Interviewer: The target is CdiI, a ribonuclease toxin immunity protein from Ralstonia solanacearum: MKGALKMDLFDAGGFRNDLDRIVKSFFNSIYDQGRFVWALKLLVKKQGCVINEDYCLFPDVEGAADPSFHFEGVMFGGPDGEVIVSEDQYDEYLNLACERYIGLCPNDFRDVGEILKGKLV

The starting binder is a nanobody: QVQLVESGGGMVQPGGSLRLSCAASGFTFSDYFMSWVRRAPGKGPEWVSTIRPDPSRTNYADSVKGRFTISRDNAKNTLYLQMNSLKPEDTALYYCAAYDASLNKEHWGQGTQVTVSS

Computed backbone of the complex, before any changes:
């Protein structure tokens, strides 16, 4: 829910294409739910995150029977669609999301920084 | 504790239909990717279909595409598989599976037997 004073993490009018919209919609969802820092702790460990119908998944050959989980890159999805981005694109989006989040929630600067130090490569 | 209980299996002639159900409890059902996996006699597991937390997003193995329909009712914590135009090759123990994305782990039920024969 958005009030008159609340900003989205990413502005809806600025999406460049379907891939950009789908990825940014996931980050908007975790921000809107007040779960950004919680989700970030999962994402830096390459652990998936699902909130409502929006999700970010990492490849899982051993844990999932569905061969579509044997992709390369990072999957983002939700009601608007589903895409797989490269790891480089994922890193760029994650960094951009964190920069935007700190701009809106500067009190979390140290927490975000500490979480990012634990990011798996 | 994650619990998945499949039902609706049985014996049917080729060309027939069955509807499988899976009752889920012990977790937030709507946060899970849900799948049907089957195991035919003497064979390893074969993925059949997956439905996303968004029920409109599904995918199917080529061998069942056009004949099987996966669906879910998030309010009832229930997964379904509508199986039409059944063939003897569909004979298998059908398992409901729930994928926990945060743990990279899949939970399976005990399965329900589907037998397609003349």
């Amino acid at each position: 829910m958005k009030g008159a004073l609340k900003m989205d993490l990413f502005d809806a009018g600025g999406f460049r294409n379907d891939l950009d919209r789908i990825v940014k919609s996931f980050f908007n969802s975790i921000y809107d739910q007040g779960r950004f820092v919680w989700a970030l702790k999962l994402l830096v460990k390459k652990q998936g995150c699902v909130i409502n119908e929006d999700y970010c998944l990492f490849p899982d050959v051993e844990g999932a029977a569905d061969p579509s989980f044997h992709f390369e890159g990072v999957m983002f999805g939700g009601p608007d669609g589903e895409v797989i981005v490269s790891e480089d694109q994922y890193d760029e989006y994650l960094n951009l999301a964190c920069e935007r989040y700190i701009g809106l929630c500067p009190n979390d600067f140290r927490d975000v920084g500490e979480i990012l130090k634990g990011k798996l490569v | 504790q994650v619990q998945l209980v499949e039902s609706g299996g049985g014996m049917v002639q080729p060309g027939g239909s069955l509807r499988l159900s899976c009752a889920a409890s012990g977790f937030t059902f709507s946060d899970y990717f849900m799948s049907w996996v089957r195991r035919a006699p003497g064979k390893g597991p074969e993925w059949v279909s997956t439905i996303r937390p968004d029920p409109s997003r599904t995918n199917y193995a080529d061998s069942v595409k056009g004949r099987f329909t996966i669906s879910r009712d998030n309010a009832k914590n229930t997964l379904y598989l509508q199986m039409n135009s059944l063939k003897p090759e569909d004979t298998a123990l059908y398992y409901c599976a729930a994928y926990d994305a945060s743990l990279n782990k899949e939970h399976w039920g005990q399965g329900t037997q589907v037998t397609v024969s003349s």

Where do they meet?

Designer: The binder's Phe33, Pro53 and Tyr99 cover a largely hydrophobic patch formed by the target's Val50, Tyr55, Leu57 and Phe69. Around it lie the target's acidic Glu53, Asp60, Asp66 and Glu82, along with exposed loop backbone. Numbering is sequential along each chain, with no antibody scheme. All structures and binding outcomes here are computed, not measured.

Interviewer: Does the first trial, D31E in CDR1, leave affinity intact?

Designer: Predicted affinity actually increases. Asp31 rests against the target's Val50. Glutamate keeps that contact, reaches the target's Asn52 and hydrogen-bonds to its backbone, probably thanks to its extra length. The change is kept.

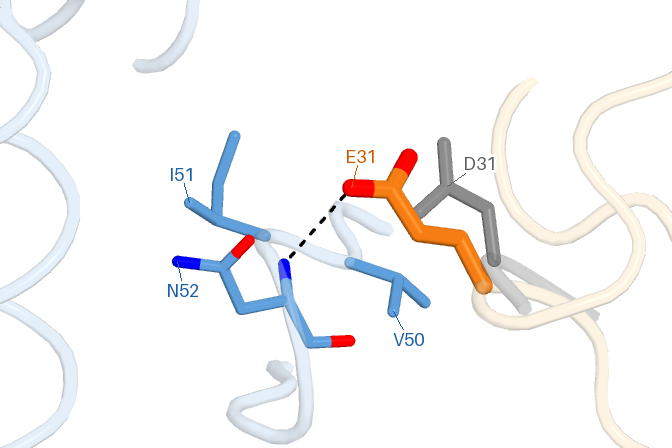
D31E beside target Val50, Ile51 and Asn52, with the old side chain gray, the new one orange and target residues blue. Dashes in these pictures mark polar contacts in a single prediction; the text counts only contacts that most of the models share.

Interviewer: Might S102A, in CDR3, be expected to bind more poorly?

Designer: No, predicted binding is similar. Alanine gives up a contact with the target's Leu42, but the hydrogen bond to target Gln47 uses the binder's backbone and survives. Serine stays.

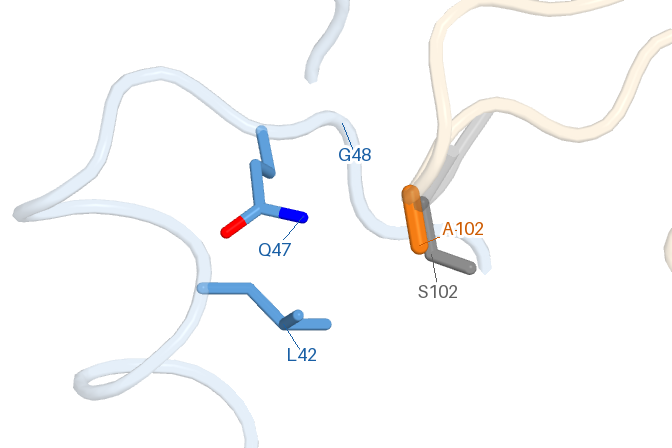
S102A with target Leu42, Gln47 and Gly48.

Interviewer: Could K105Y, also in CDR3, boost binding?

Designer: No, it is predicted to reduce binding sharply, and is dropped. Lys105 only grazes the target's Asp60 and Gly63, and tyrosine finds no lasting partner. Elsewhere, binder Glu31 loses target Asn52, and binder Tyr99 loses target Ala64. The contacts at position 105 don't explain so large a loss.

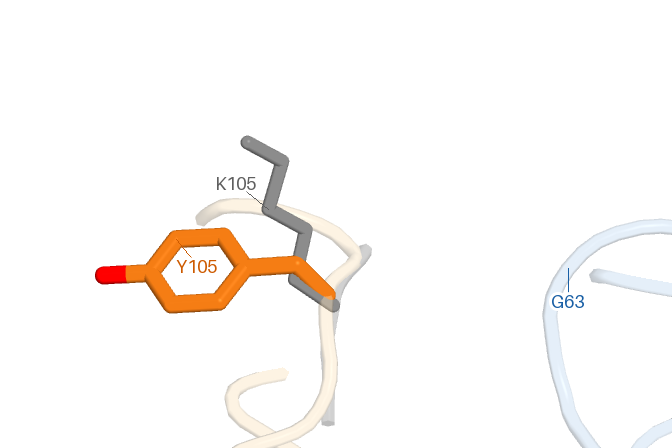
K105Y with target Gly63.

Interviewer: Would ordering F33R, in CDR1, give me a better binder?

Designer: No, a far worse one is predicted. Phe33 lies against the target's Tyr55, Leu57 and Phe69. Arginine keeps only Phe69, while adding a hydrogen bond to target Ser68 and a salt bridge to target Glu82. Those polar gains apparently cannot replace an aromatic ring on a hydrophobic patch. Phenylalanine stays.

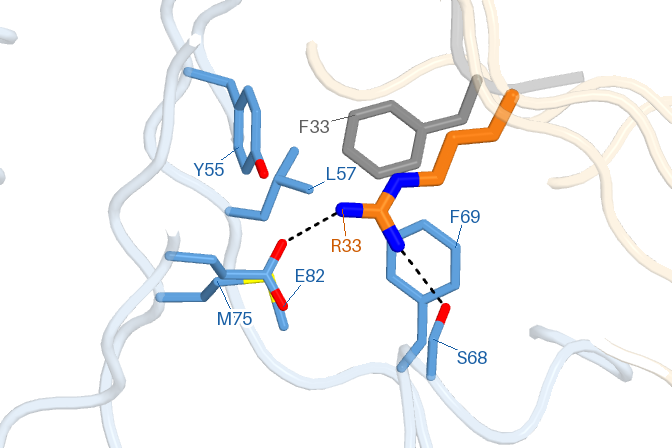
F33R with target Tyr55, Leu57, Ser68, Phe69 and Glu82.

Interviewer: Does N104Q, in CDR3, leave binding intact?

Designer: Yes, and it improves the modelled binding. Asn104 merely brushes the target. The longer glutamine settles against the target's Asp60 and hydrogen-bonds to the backbone of its Phe58 and Pro59. That seems to outweigh a lost backbone bond between binder Glu106 and target Gly63. The best design so far now carries D31E and N104Q.

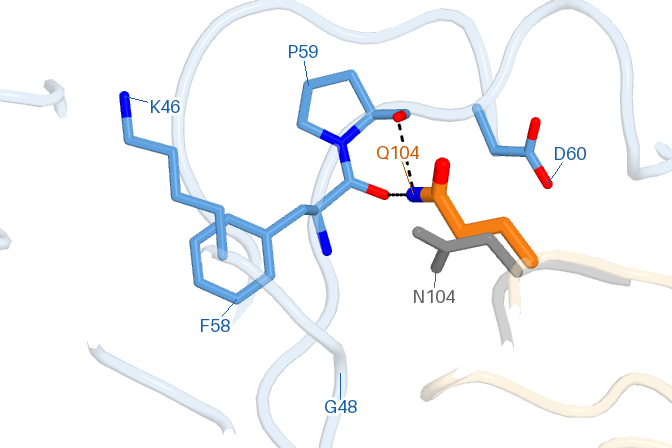
N104Q with target Phe58, Pro59 and Asp60.

Interviewer: How do E31Q, T50R, Y99H and Q104A together affect the favourability of binding?

Designer: It goes down steeply in the prediction. In CDR2, Arg50 replaces threonine's hydrogen bond to target Asp66 with a salt bridge. However, Gln31 loses glutamate's bond to target Asn52 and a salt bridge it now makes with target Arg35. His99 loses tyrosine's bond to target Asp60, and Ala104 cannot make glutamine's bonds. No single change can be blamed, and none is kept.

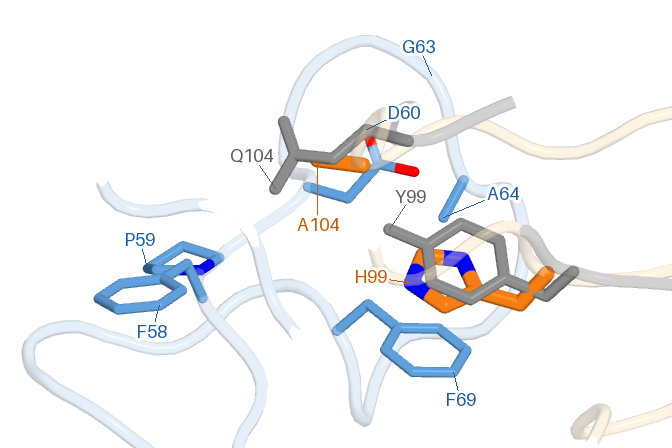
Y99H and Q104A with target Phe58, Pro59, Asp60, Ala64 and Phe69.

Interviewer: Might S102A bind more poorly now that Gln104 is present?

Designer: No, binding is again expected to be similar. The backbone bond to target Gln47 persists, suggesting that serine's hydroxyl adds little. The best design so far is unchanged.

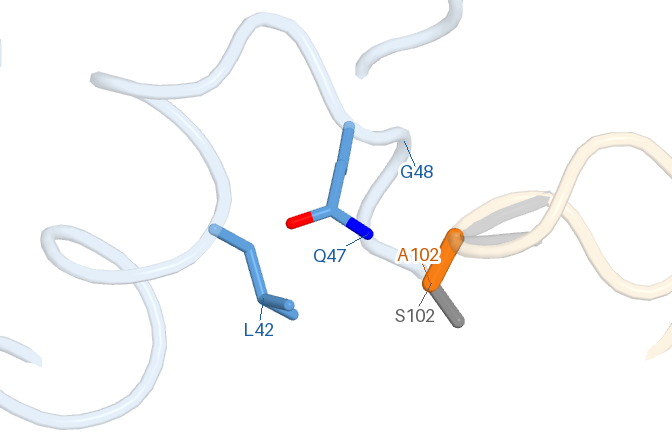
S102A beside target Leu42, Gln47 and Gly48.

Interviewer: Could A101H, in CDR3, strengthen binding?

Designer: No, much weaker binding is predicted. Ala101 sits against target Gly48, bonded backbone to backbone. Histidine reaches the target's Val50 and Leu57 but loses that bond, and binder Gln104 loses its bond to target Phe58. The bulkier ring probably displaces the loop, so alanine stays.

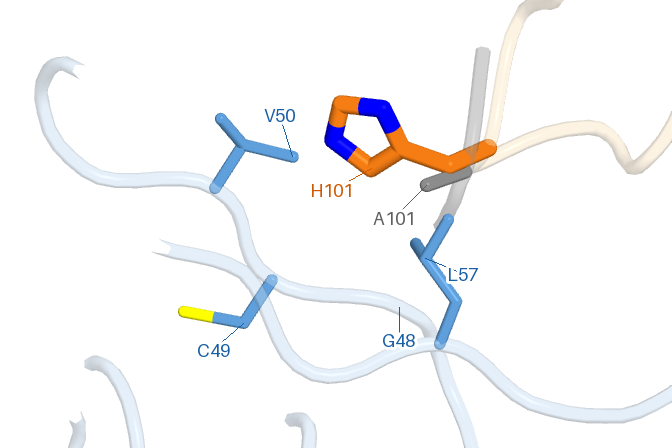
A101H with target Gly48, Val50 and Leu57.

Interviewer: Would S102Y give me a better binder than I have now?

Designer: No, a worse one by prediction. Tyrosine leans on the target's Leu42 and Gln47, but the backbone bond to Gln47 disappears. Bulk again seems to cost backbone fit, and the change is discarded.

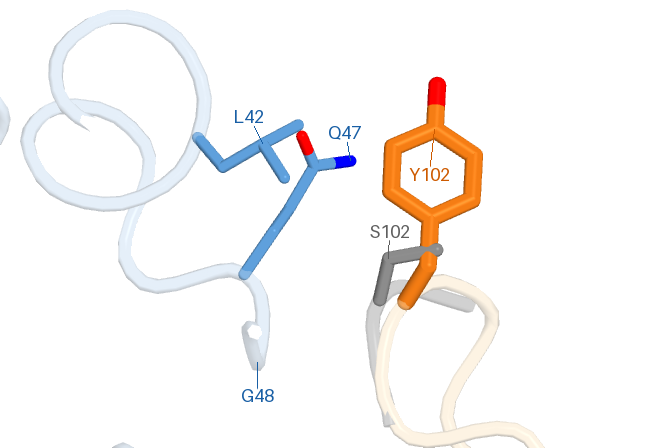
S102Y with target Leu42, Gln47 and Gly48.

Interviewer: Does S102T leave binding intact?

Designer: Yes, predicted binding is essentially untouched. Threonine, much smaller than tyrosine, preserves the bond to target Gln47 and adds one to the backbone of target Gly48. Binder Glu31 loses its salt bridge here, as it does with S102Y, so that loss alone is unlikely to explain tyrosine's result. Serine stays.

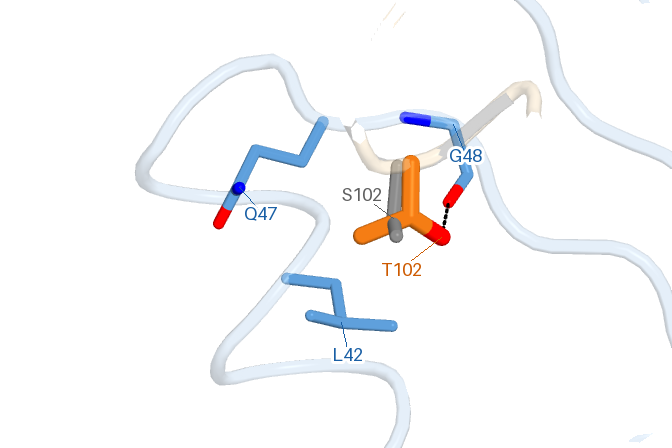
S102T with target Leu42, Gln47 and Gly48.

Interviewer: How does R57L, in CDR2, affect the favourability of binding?

Designer: It is computed to be about the same. Arg57 lies along the target's Gly81 and Glu82, whereas leucine only skims target Gly78. Arginine's contacts appear dispensable, though the change isn't carried forward.

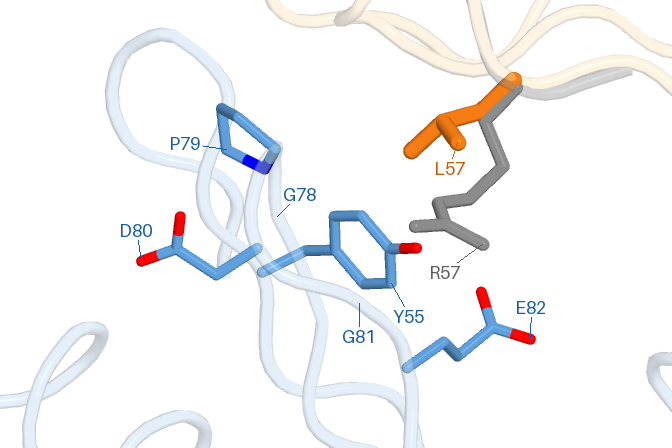
R57L with target Gly78, Gly81 and Glu82.

Interviewer: Does combining D54S, R57I, S102A and K105T leave affinity intact?

Designer: Predicted affinity increases. In CDR2, Asp54 sits near the target's Glu53, negative beside negative. Serine removes that pairing and hydrogen-bonds to the backbone of target Gly78. Ile57 still touches target Gly81, Ala102 gains a backbone bond with target Gly48, and Thr105, like lysine, hardly meets the target. Binder Arg52 also gains a salt bridge to target Asp66, while binder Glu31 loses its bond to target Asn52. Relief of repulsion is a plausible cause, but no trial isolates it. All four changes join the best design so far.

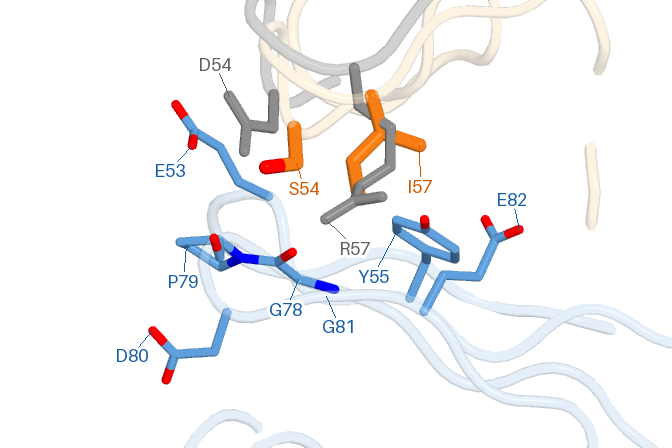
R57I and D54S with target Glu53, Gly78, Gly81 and Glu82.

Interviewer: Might P55N, in CDR2, bind more poorly?

Designer: No, similar binding is expected. Proline touches the target's Glu53 and asparagine makes no stable contact, but binder Ser54 and Ser56 pick up target Glu53 and Pro79, perhaps compensating. Proline stays.

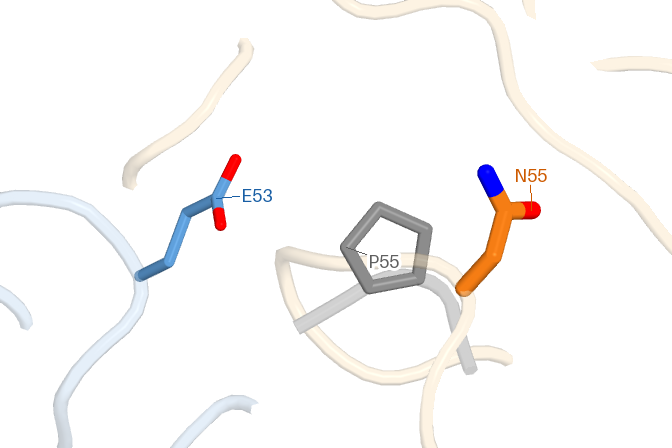
P55N with target Glu53.

Interviewer: Could A101P boost binding?

Designer: No, modelled binding stays level. Like alanine, proline nestles against target Gly48 and keeps the backbone bond, which supports the idea that compact residues fit here. Alanine is retained.

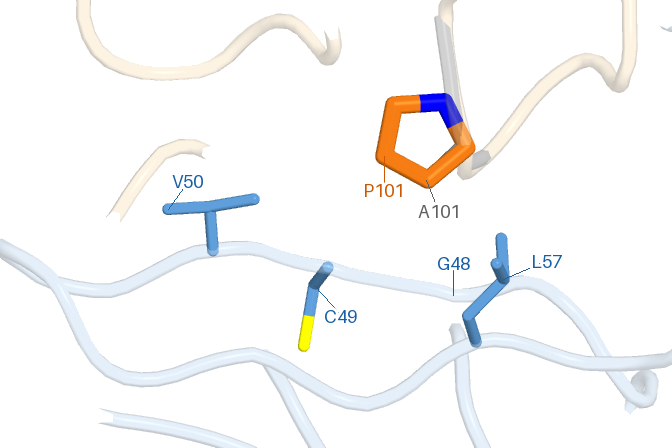
A101P with target Gly48, Val50 and Leu57.

Interviewer: Would ordering R52Y, P55G, A101P and A102S together give me a better binder?

Designer: No, the prediction is far worse. In CDR2, Tyr52 still touches target Tyr55 but loses arginine's salt bridges to target Asp66 and Glu82. Gly55 lets go of target Glu53, while Pro101 and Ser102 keep backbone bonds to target Gly48 and Gln47. The binder's Phe33 and Pro53 also slip off target Tyr55. Since positions 55, 101 and 102 tolerate modest changes in other trials, R52Y is the likeliest cause, though it isn't tested alone. Nothing is kept.

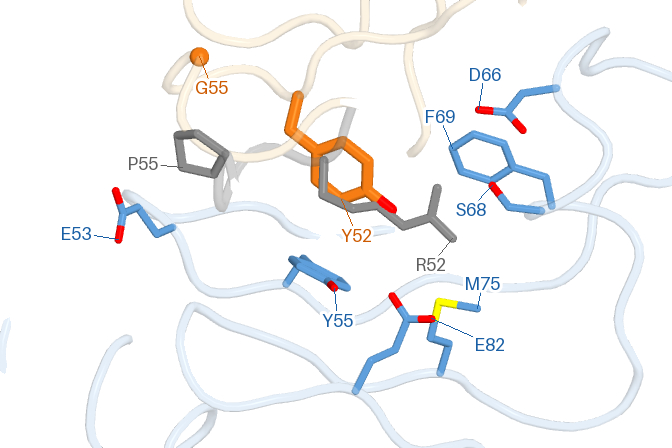
R52Y and P55G with target Glu53, Tyr55, Asp66 and Glu82.

Interviewer: Do E31I, P53K, I57S and Y99T together leave binding intact?

Designer: No, they severely impair predicted binding. The variant cannot be placed reliably on the target, so its contacts are unknown. Beforehand, Glu31 and CDR2's Pro53 touch target Val50, Ile57 touches target Gly81, and CDR3's Tyr99 spans target Leu57, Asp60 and Phe69. Adding a charge at 53 and removing the ring at 99 may spoil coverage of the hydrophobic patch. The set is dropped.

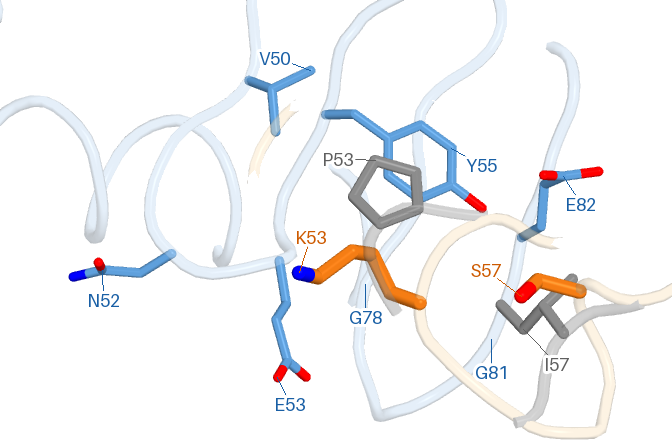
P53K and I57S laid onto the earlier design's pose, with target Val50, Tyr55, Gly81 and Glu82.

Interviewer: Which design is best overall?

Designer: The one carrying D31E, D54S, R57I, S102A, N104Q and K105T, which has a confidently modelled interface and is predicted to bind far better than the start: QVQLVESGGGMVQPGGSLRLSCAASGFTFSEYFMSWVRRAPGKGPEWVSTIRPSPSITNYADSVKGRFTISRDNAKNTLYLQMNSLKPEDTALYYCAAYDAALQTEHWGQGTQVTVSS

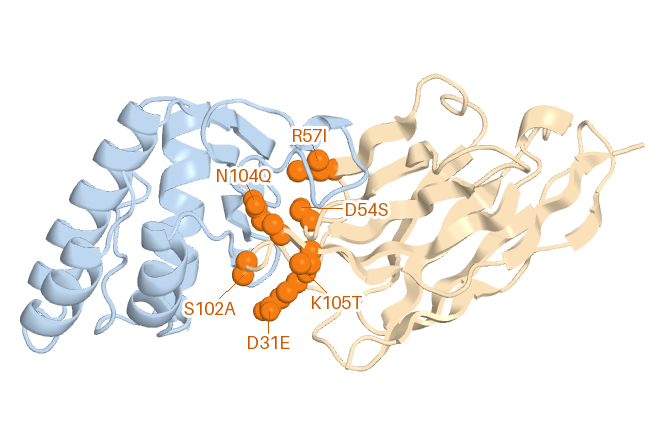
The final complex, with the target pale blue, the binder pale orange and side chains that differ from the start as orange spheres.

Interviewer: What does this target want from a binder?

Designer: The predictions favor aromatic Phe33 and Tyr99, with Pro53, over the target's hydrophobic patch. They favor the reach of glutamate at binder position 31 and glutamine at 104. Facing the target's acidic residues, they appear to prefer positive Arg52 and a small neutral residue at 54, although that evidence comes from combined changes. Binder positions 101 and 102 suit compact residues that preserve backbone bonds to target Gly48 and Gln47, while 55 and 57 are more forgiving. They argue against arginine at 33, aromatic bulk at 101, 102 or 105, and trading those backbone bonds for extra side-chain contact.